A binder for this site on the DUF2116 family Zn-ribbon domain-containing protein from Cytophagales faces a mixed chemical surface. Aromatic and aliphatic side chains lie among charged residues and exposed backbone groups, so covering the nonpolar parts also takes water away from groups that need hydrogen-bond partners. All structures and outcomes here are computed predictions, and none is a measurement of binding.

Target sequence: MPNLCQYCNTPLTVGRIDRKFCDSKCKASYHNQHRKQIAERELSINKLLRRNRNILKKACPEGKATIRKDILDSHGFSFEYFSNLYLTQKGHVYYFSYEYGYSPVKEGHIEKVLIVKWQDYMMKFNYDPWKKL

Starting minibinder, 92 residues: DSVSVEITEDGYLIIRVRANGRELELVTKNPSPSDRELARILAEIMLEVLREGPDEPDRTIAEKLLERLRKLKDSGIFHFPPDGGMFIRVRQ

A model of the two together, with the target as the first chain:
């Protein structure tokens, strides 16, 4: 069976067995479309991260706060995405949306989150994870 | 699939792995020159995690990696650097 062009799905009946595209135009179109799709997804995730950041910021005006997890849920917070996570020496995990993050905690059977604003003393690194790496 | 391992001038170990259209990046302080074996072990775990669930949300991929790291620490092969923990990113 002949391979199909990865952009237009036209059968590739001539050429090498590893041929992927009809011509250079289809190859360029495929890569341009792929790059555009990635950029659109990244913009969507960034908007979601900014929304999460603002939710955490409003819940944490003094730089540290503990609230119920269902309060974040009620504001539409997304727990599925983060810009970074930080795993501490003691095994605690913080999920950051830019400079605001949270760590899951339980008080009895109630699920809560500890919200923190990033501060230099918290990580003891001379490494800024938010700068270009 | 690709694996990149870097030790910066400031002494940080940076591991990046890519598989199935996803990327994991791990940054930690390099505690000693003999940690090349640790970097290899970490890179293999990171690749295995990406291969298991390429379409999963970032949180799920991260939780799988964190579970593997916890088991590695419990086995005594891995310990956190004395000056801090580690940063982990999940990318498209």
């Amino acid at each position: 069976m002949p391979n199909l062009c990865q952009y237009c799905n036209t059968p590739l009946t001539v050429g090498r067995i590893d041929r992927k595209f009809c011509d250079s135009k289809c190859k360029a179109s495929y890569h341009n479309q792929h790059r555009k799709q990635i950029a659109e997804r990244e913009l969507s995730i960034n908007k979601l991260l900014r929304r999460n950041r603002n939710i955490l910021k409003k819940a944490c005006p003094e730089g540290k706060a503990t609230i119920r997890k269902d309060i974040l849920d009620s504001h539409g917070f997304s727990f599925e995405y983060f810009s970074n996570l930080y795993l501490t020496q003691k095994g605690h995990v913080y999920y950051f949306s830019y400079e605001y993050g949270y760590s899951p905690v339980k008080e009895g059977h109630i699920e809560k989150v500890l919200i923190v604003k990033w501060q230099d003393y918290m990580m003891k690194f001379n490494y800024d994870p938010w700068k270009k790496l | 699939d690709s694996v990149s391992v870097e030790i910066t001038e400031d002494g940080y170990l940076i591991i990046r792995v890519r598989a199935n259209g996803r990327e994991l990046e791990l940054v930690t302080k390099n505690p000693s020159p003999s940690d090349r074996e640790l970097a290899r072990i970490l890179a293999e775990i990171m690749l295995e995690v990406l291969r298991e669930g390429p379409d999963e949300p970032d949180r799920t991929i991260a939780e799988k990696l964190l579970e593997r790291l916890r088991k590695l620490k419990d086995s005594g092969i891995f310990h956190f650097p004395p000056d801090g923990g580690m940063f982990i990113r999940v990318r498209q």

In the starting model, binder strand 4 pairs with the target strand that carries L85, Y86 and L87. Binder helix 2 lies across target residues E80 to F82, L85 and Y95, while binder strands 2 and 3 meet the target's C-terminal loop. Each mutant is made from, and compared with, the current lead, which is at first the starting design. Edits always name binder residues.

F80L replaces a loop phenylalanine that rests against target L87 and Q89. Predicted affinity is lower, and the edit is dropped. The leucine reaches the same residues, but binder M86 loses its packing against target L87, while binder E25 gains a hydrogen bond to target Y127. The larger aromatic ring may be better at holding this nonpolar cluster together.

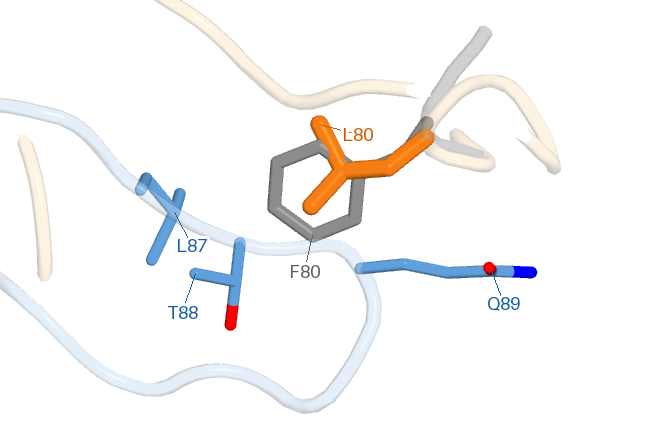
F80L is shown with the old side chain in gray, the new one in orange, and target L87, T88 and Q89 in blue. Each close-up shows one of several predicted models, with close polar atoms joined by dashes; the discussion ignores those that don't recur across predictions.

D58P changes an aspartate at the start of helix 2 that lies against target Y81 and F82. The prediction is essentially unchanged, and the aspartate stays. Proline only grazes target F82. It is often tolerated in the first turn of a helix, which may be why the reduced contact costs so little.

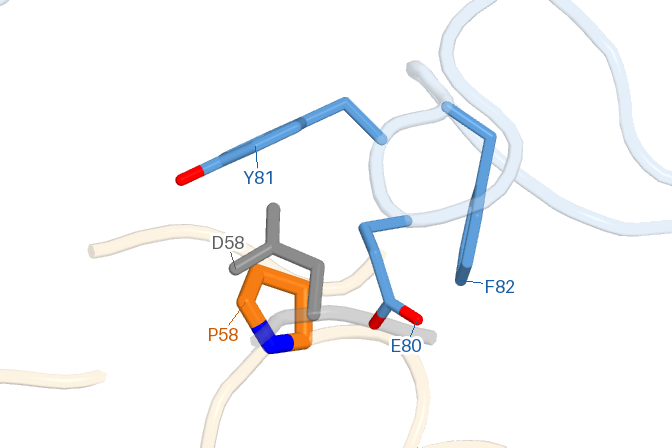
D58P is shown beside target E80, Y81 and F82.

L69K puts lysine in place of a helix 2 leucine that makes only marginal contact with target L87. The mutant comes out far behind in the prediction and is discarded. No reliable bound arrangement emerges. Since the leucine has so little direct contact, it probably supports the binder's own nonpolar packing, where a charge would be costly.

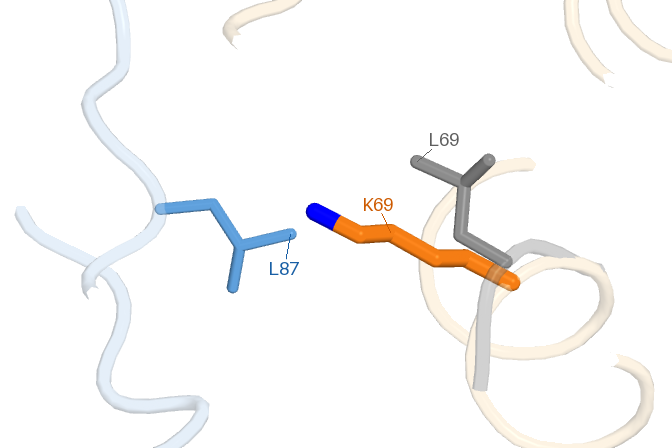
L69K is laid onto the earlier design's pose, next to target L87.

V27W+G84L+G85Q alters strand 3 and the loop before strand 4. Binder V27 packs against target Y127, G84 brushes target Y86 and Q89, and the G85 backbone hydrogen-bonds to target Y86. Together the edits are expected to reduce affinity greatly, and none is kept. The mutant cannot be placed on the target with confidence. Every edit adds bulk, and the loop loses the backbone freedom of glycine, but the individual effects cannot be separated.

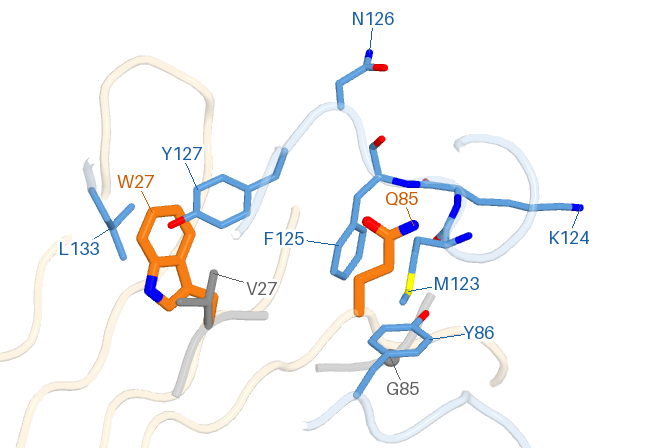
G85Q and V27W are overlaid on the earlier design's pose, with target residues including Y86, F125 and Y127.

K29N+D58H+A62S changes a strand 3 lysine with no steady target contact, the aspartate beside target Y81 and F82, and a helix 2 alanine on target F82. Predicted affinity is about the same, so the current lead stands. The histidine keeps the aromatic contacts and hydrogen-bonds to the backbone of target E80 and F82, and the serine still meets target F82. Binder D10 and E25 gain hydrogen bonds to target N126 and Y127, respectively, but binder R22 approaches the like charge of target R41. These gains and costs may cancel.

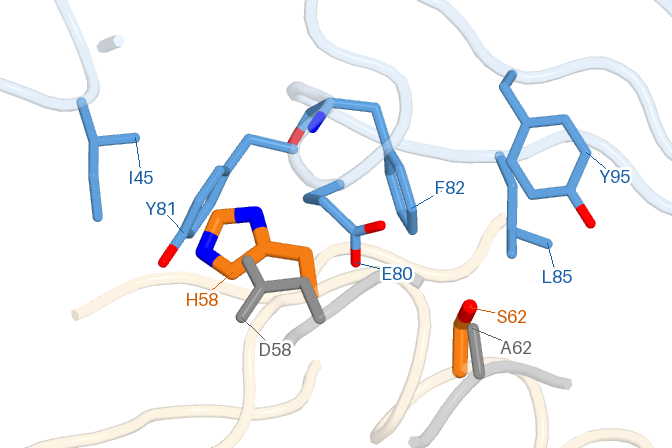
D58H and A62S are shown with target I45, E80, Y81, F82, L85 and Y95.

E63D shortens a helix 2 glutamate that scarcely reaches target Y95. Predicted affinity is higher, and this mutant becomes the current lead. The aspartate hydrogen-bonds to target Y95, and binder Q92 gains packing against target I45. The charge is unchanged, so the likely advantage is geometric: a shorter, less flexible side chain presents its carboxylate to the tyrosine hydroxyl.

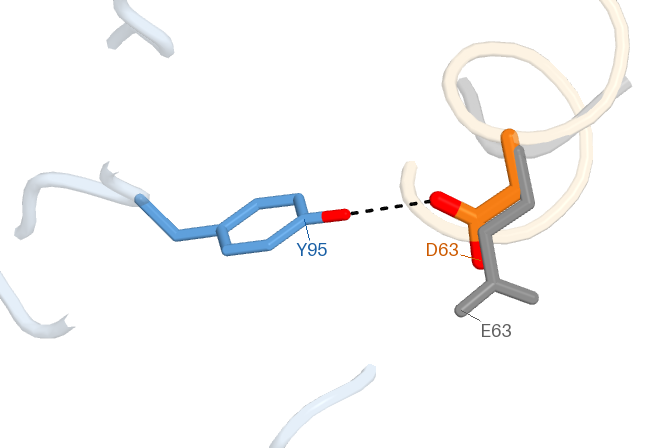
E63D is shown with target Y95.

I14P replaces a strand 2 isoleucine that has no steady target contact in the current lead. Predicted affinity is much lower, and isoleucine is retained. The proline makes no steady contact either. Although binder R16 now meets target L133, binder R59 loses its hydrogen bond to target Y95, M86 its backbone pairing with target L87, and V90 its packing against target F82. Proline lacks an amide hydrogen and probably distorts the binder's sheet, with effects that spread across the interface.

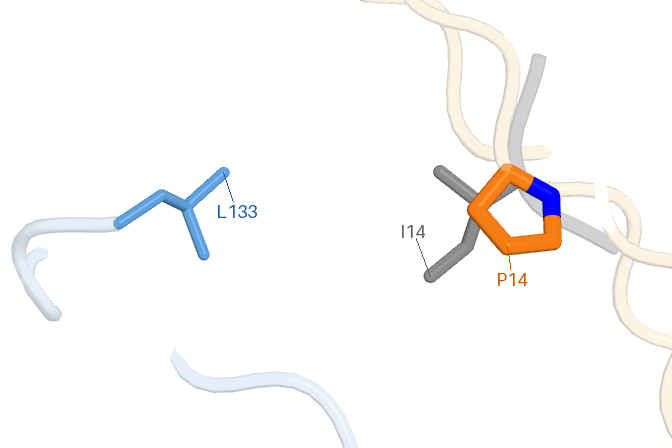
I14P is shown with target L133.

Y12F+A62L+D63K edits a strand 2 tyrosine that packs against target Y127 and hydrogen-bonds to the backbone of target N126, the alanine on target F82, and the aspartate bonded to target Y95. This combination falls far behind in the prediction and is set aside. Its placement on the target is uncertain. Loss of the hydroxyl, crowding by leucine and charge reversal are all plausible causes, and none is tested alone.

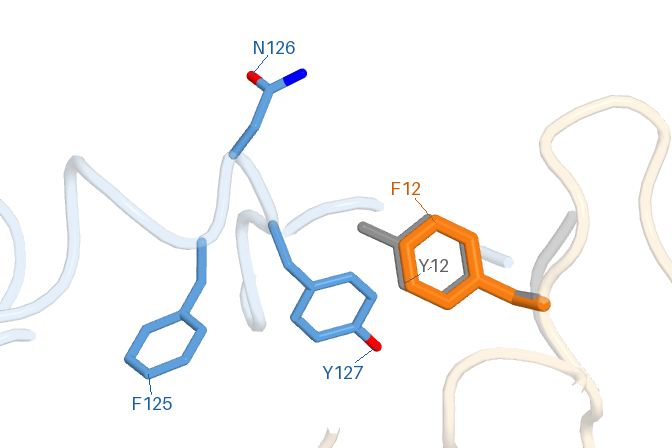
Y12F is laid onto the earlier design's pose, near target F125, N126 and Y127.

R59F replaces a helix 2 arginine that hydrogen-bonds to target Y95 and Y102 and to the backbone of target F79 and E80, while packing against E80 and Y95. The edit is expected to reduce affinity sharply and is not adopted. The model finds no dependable complex. Phenylalanine offers a flat surface but none of the guanidinium group's donors, so it probably leaves this polar pocket unsatisfied.

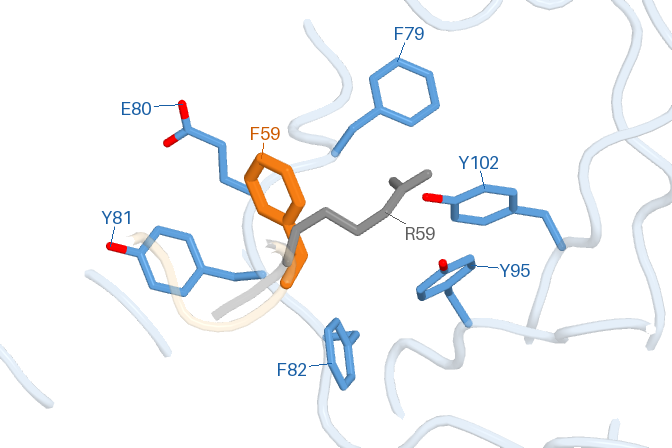
R59F is overlaid on the earlier design's pose, among target F79, E80, Y81, F82, Y95 and Y102.

M86I changes a strand 4 methionine that both pairs its backbone with target L87 and packs against it. The mutant comes out behind in the prediction, so methionine stays. Isoleucine preserves these interactions, while binder V27 gains packing against target F125 and R70 a hydrogen bond to the backbone of target G91. The contacts do not explain the decline.

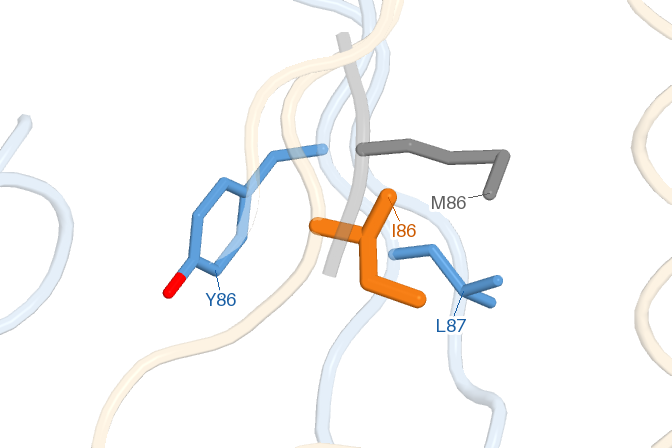
M86I is shown beside target Y86 and L87.

G85Y adds an aromatic ring to a loop glycine that lightly touches target Y86 through Q89 and F125. Predicted affinity is far lower, and the edit is rejected. The tyrosine does pack against target Y86, but the loop may need a conformation or a close approach that only glycine allows. That would also fit the earlier mutant containing G85Q.

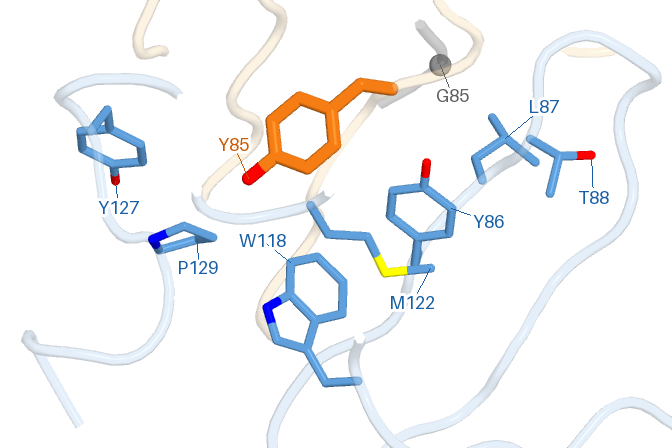
G85Y is shown with target residues including Y86, W118, Y127 and P129.

P57L replaces the loop proline just before helix 2, which sits against target E80. A large reduction in affinity is expected, and proline is kept. No trustworthy binding geometry is found for the mutant. The rigid ring may shape the entry into the helix and so position binder D58 and R59.

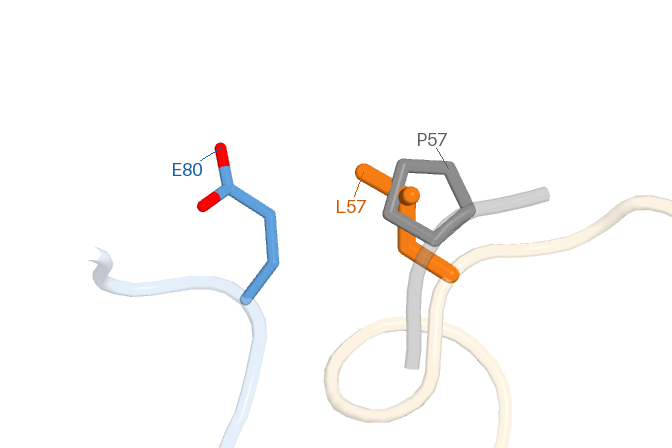
P57L is shown with target E80.

I88Y changes a strand 4 isoleucine that packs against target L85 and shares backbone hydrogen bonding with it. In the prediction the mutant ends up far behind the current lead and is discarded. Its bound position is unresolved. A long ring with a polar tip probably fits poorly where a compact aliphatic side chain sits over the paired strands.

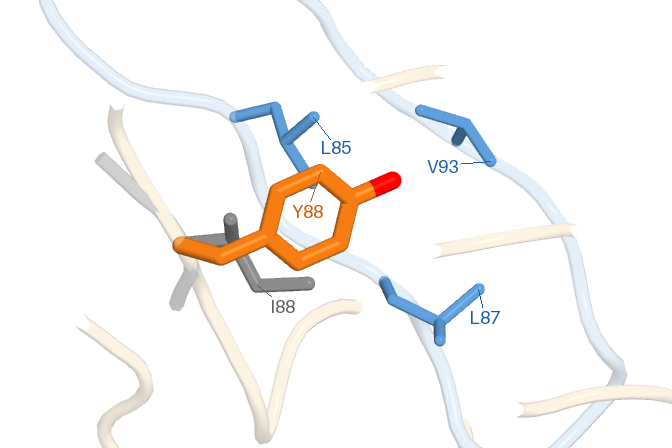
I88Y is laid onto the earlier design's pose, with target L85, L87 and V93.

E23R reverses the charge of a strand 3 glutamate that has no steady contact with the target. The edit is expected to enhance affinity and joins E63D in the current lead. The arginine just reaches target L133, and binder R89 gains packing against target N84. Because L133 ends the target chain, a positive residue may suit its terminal carboxylate better than a negative one, although the direct contact is slight.

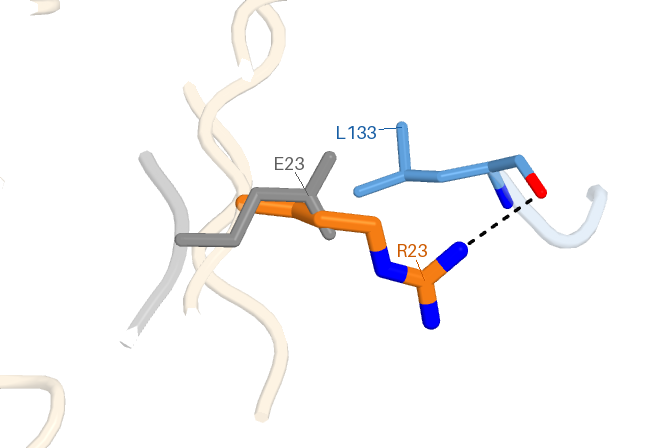
E23R is shown with target L133.

P81A+F87L+V90L alters a loop proline that grazes target Q89, a strand 4 phenylalanine on target Y86, W118 and F125, and a loop valine on target F82. The mutant comes out ahead in the prediction, and all three edits are carried forward. Binder A81 remains peripheral, while binder L87 packs against target N84, Y86, W118 and P129. Binder L90 covers target F82 and N84 and pairs its backbone with target S83.

Elsewhere, binder V27 and P57 gain packing against target F125 and Y81, respectively, and D58 bonds to the backbone of target F82. Hydrogen bonds from binder D63 to target Y95 and from binder K73 to target Q89 are lost, so neither seems indispensable. Extended strand pairing is a plausible source of the gain, but no single edit can be credited.

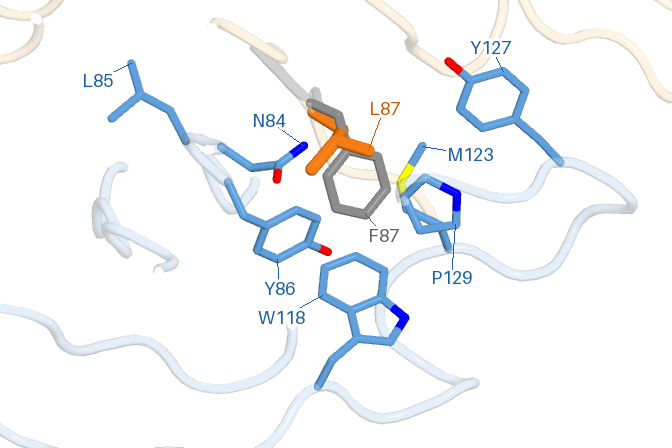
F87L is shown with target residues including N84, Y86, W118 and P129.

D58L replaces the aspartate that now hydrogen-bonds to the backbone of target E80 and F82 as well as lying against Y81 and F82. Predicted affinity is lower, and the current lead is unchanged. Leucine makes no steady target contact. Binder Y12 and E25 lose contacts with target F125 and Y127, while binder L69, R70 and K73 gain others around target L87 to G91. Proline and histidine were tolerated here in an earlier background, so the charge itself may be unnecessary. Leucine perhaps falls short because it offers neither side-chain hydrogen bonding nor proline's rigidity.

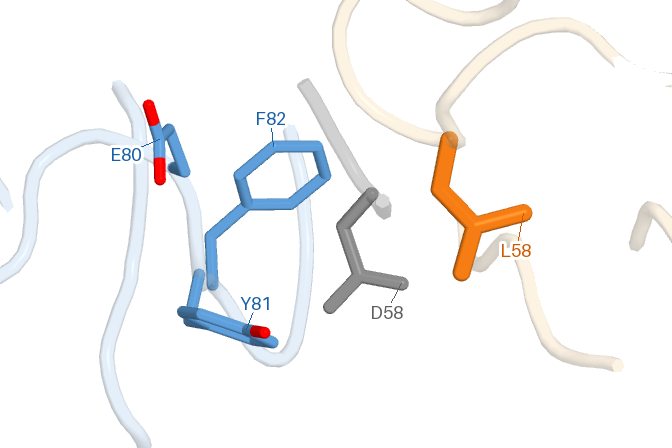
D58L is shown beside target E80, Y81 and F82.

N30A trims a loop asparagine that makes no steady target contact. The prediction stays level, and the edit is not taken up. Alanine is likewise away from the interface, which probably explains the indifference, although binder L90 gains packing against target L85.

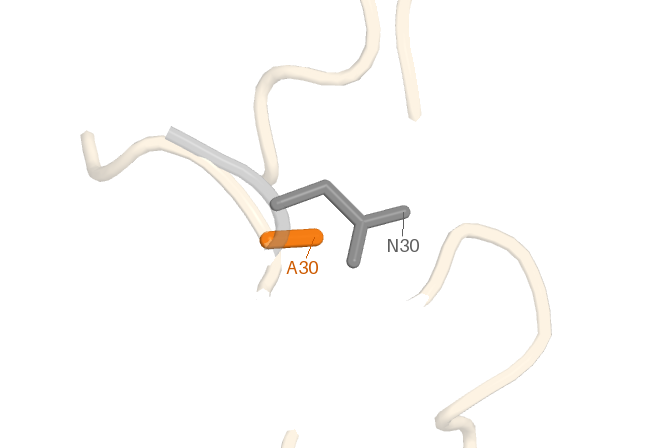
N30A is shown with no target residue close enough to be drawn.

D55N neutralizes a loop aspartate whose backbone hydrogen-bonds to target R41. No appreciable change in affinity is expected, and aspartate remains. The asparagine only skims target R41, and binder I14 loses packing against target Y127. These contacts appear to contribute little on their own.

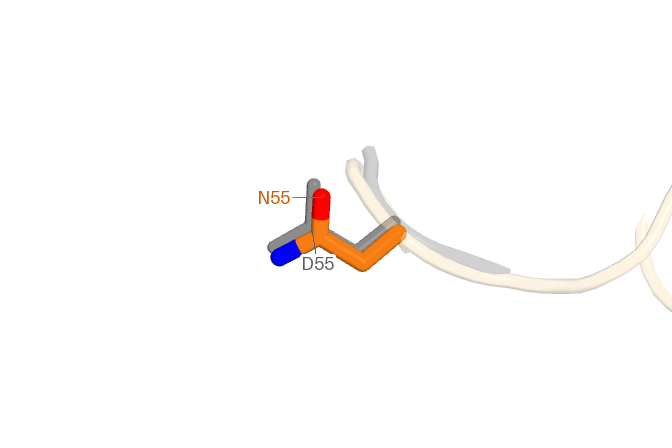
D55N is shown without target residues, none being near enough to draw.

N20A removes the side-chain amide of another loop asparagine with no steady target partner. Predicted affinity is about equal to that of the current lead, which is retained. The alanine also stays clear of the target, while binder A62 loses packing against target L85 and binder L87 against target Y86. These distant shifts may be small adjustments of the same arrangement.

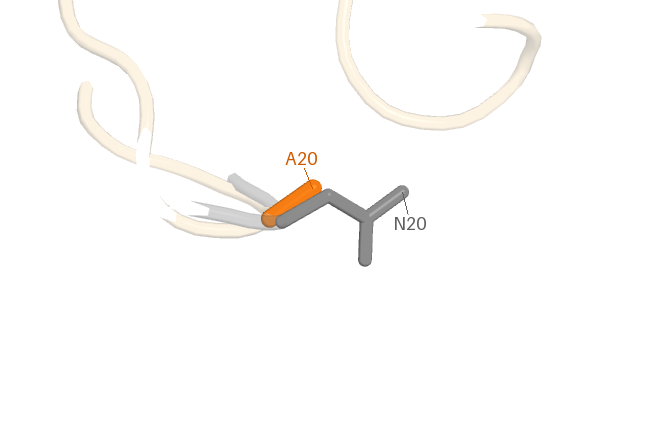
N20A is shown with no target residue within drawing range.

The best design overall is E23R+E63D+P81A+F87L+V90L. Its predicted affinity is far higher than that of the starting design, and its interface is modelled with confidence.

Final sequence: DSVSVEITEDGYLIIRVRANGRRLELVTKNPSPSDRELARILAEIMLEVLREGPDEPDRTIADKLLERLRKLKDSGIFHFAPDGGMLIRLRQ

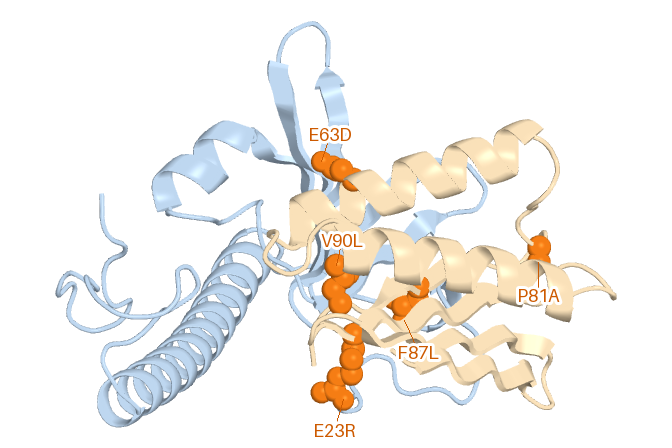
The whole final complex is shown with the target in pale blue, the binder in pale orange, and side chains that differ from the start as orange spheres.

For this target, the predictions favor a binder strand that pairs with the target backbone and covers the neighboring side chains with nonpolar groups. Binder M86, I88 and L90 pair with target L87, L85 and S83, respectively. Binder R91 continues the pairing and forms a salt bridge with target E42, although it is never edited. Methionine is preferred to isoleucine at binder position 86, and isoleucine to tyrosine at 88. Leucines at 87 and 90 are favored as part of a set with A81, and nearby position 80 does better with phenylalanine than with leucine.

On helix 2, the predictions favor arginine at 59 for the polar pocket formed by target Y95, Y102 and the F79 backbone. They also favor proline just before the helix at 57, aspartate over leucine at 58, and aspartate over glutamate at 63. Binder A62 and L66 cover the nonpolar surface around target F82 and L85. At the target's C-terminal loop, binder Y12, I14, E25 and V27 together cover target F125 and Y127, and arginine is preferred to glutamate at binder position 23, near the end of the target chain.

The largest predicted losses from single edits argue against proline within binder strand 2, lysine at 69, leucine at 57, and aromatic rings at 59, 85 or 88. Several of these positions hardly touch the target, which suggests that preserving the binder's fold and loop shapes matters as much as adding contacts.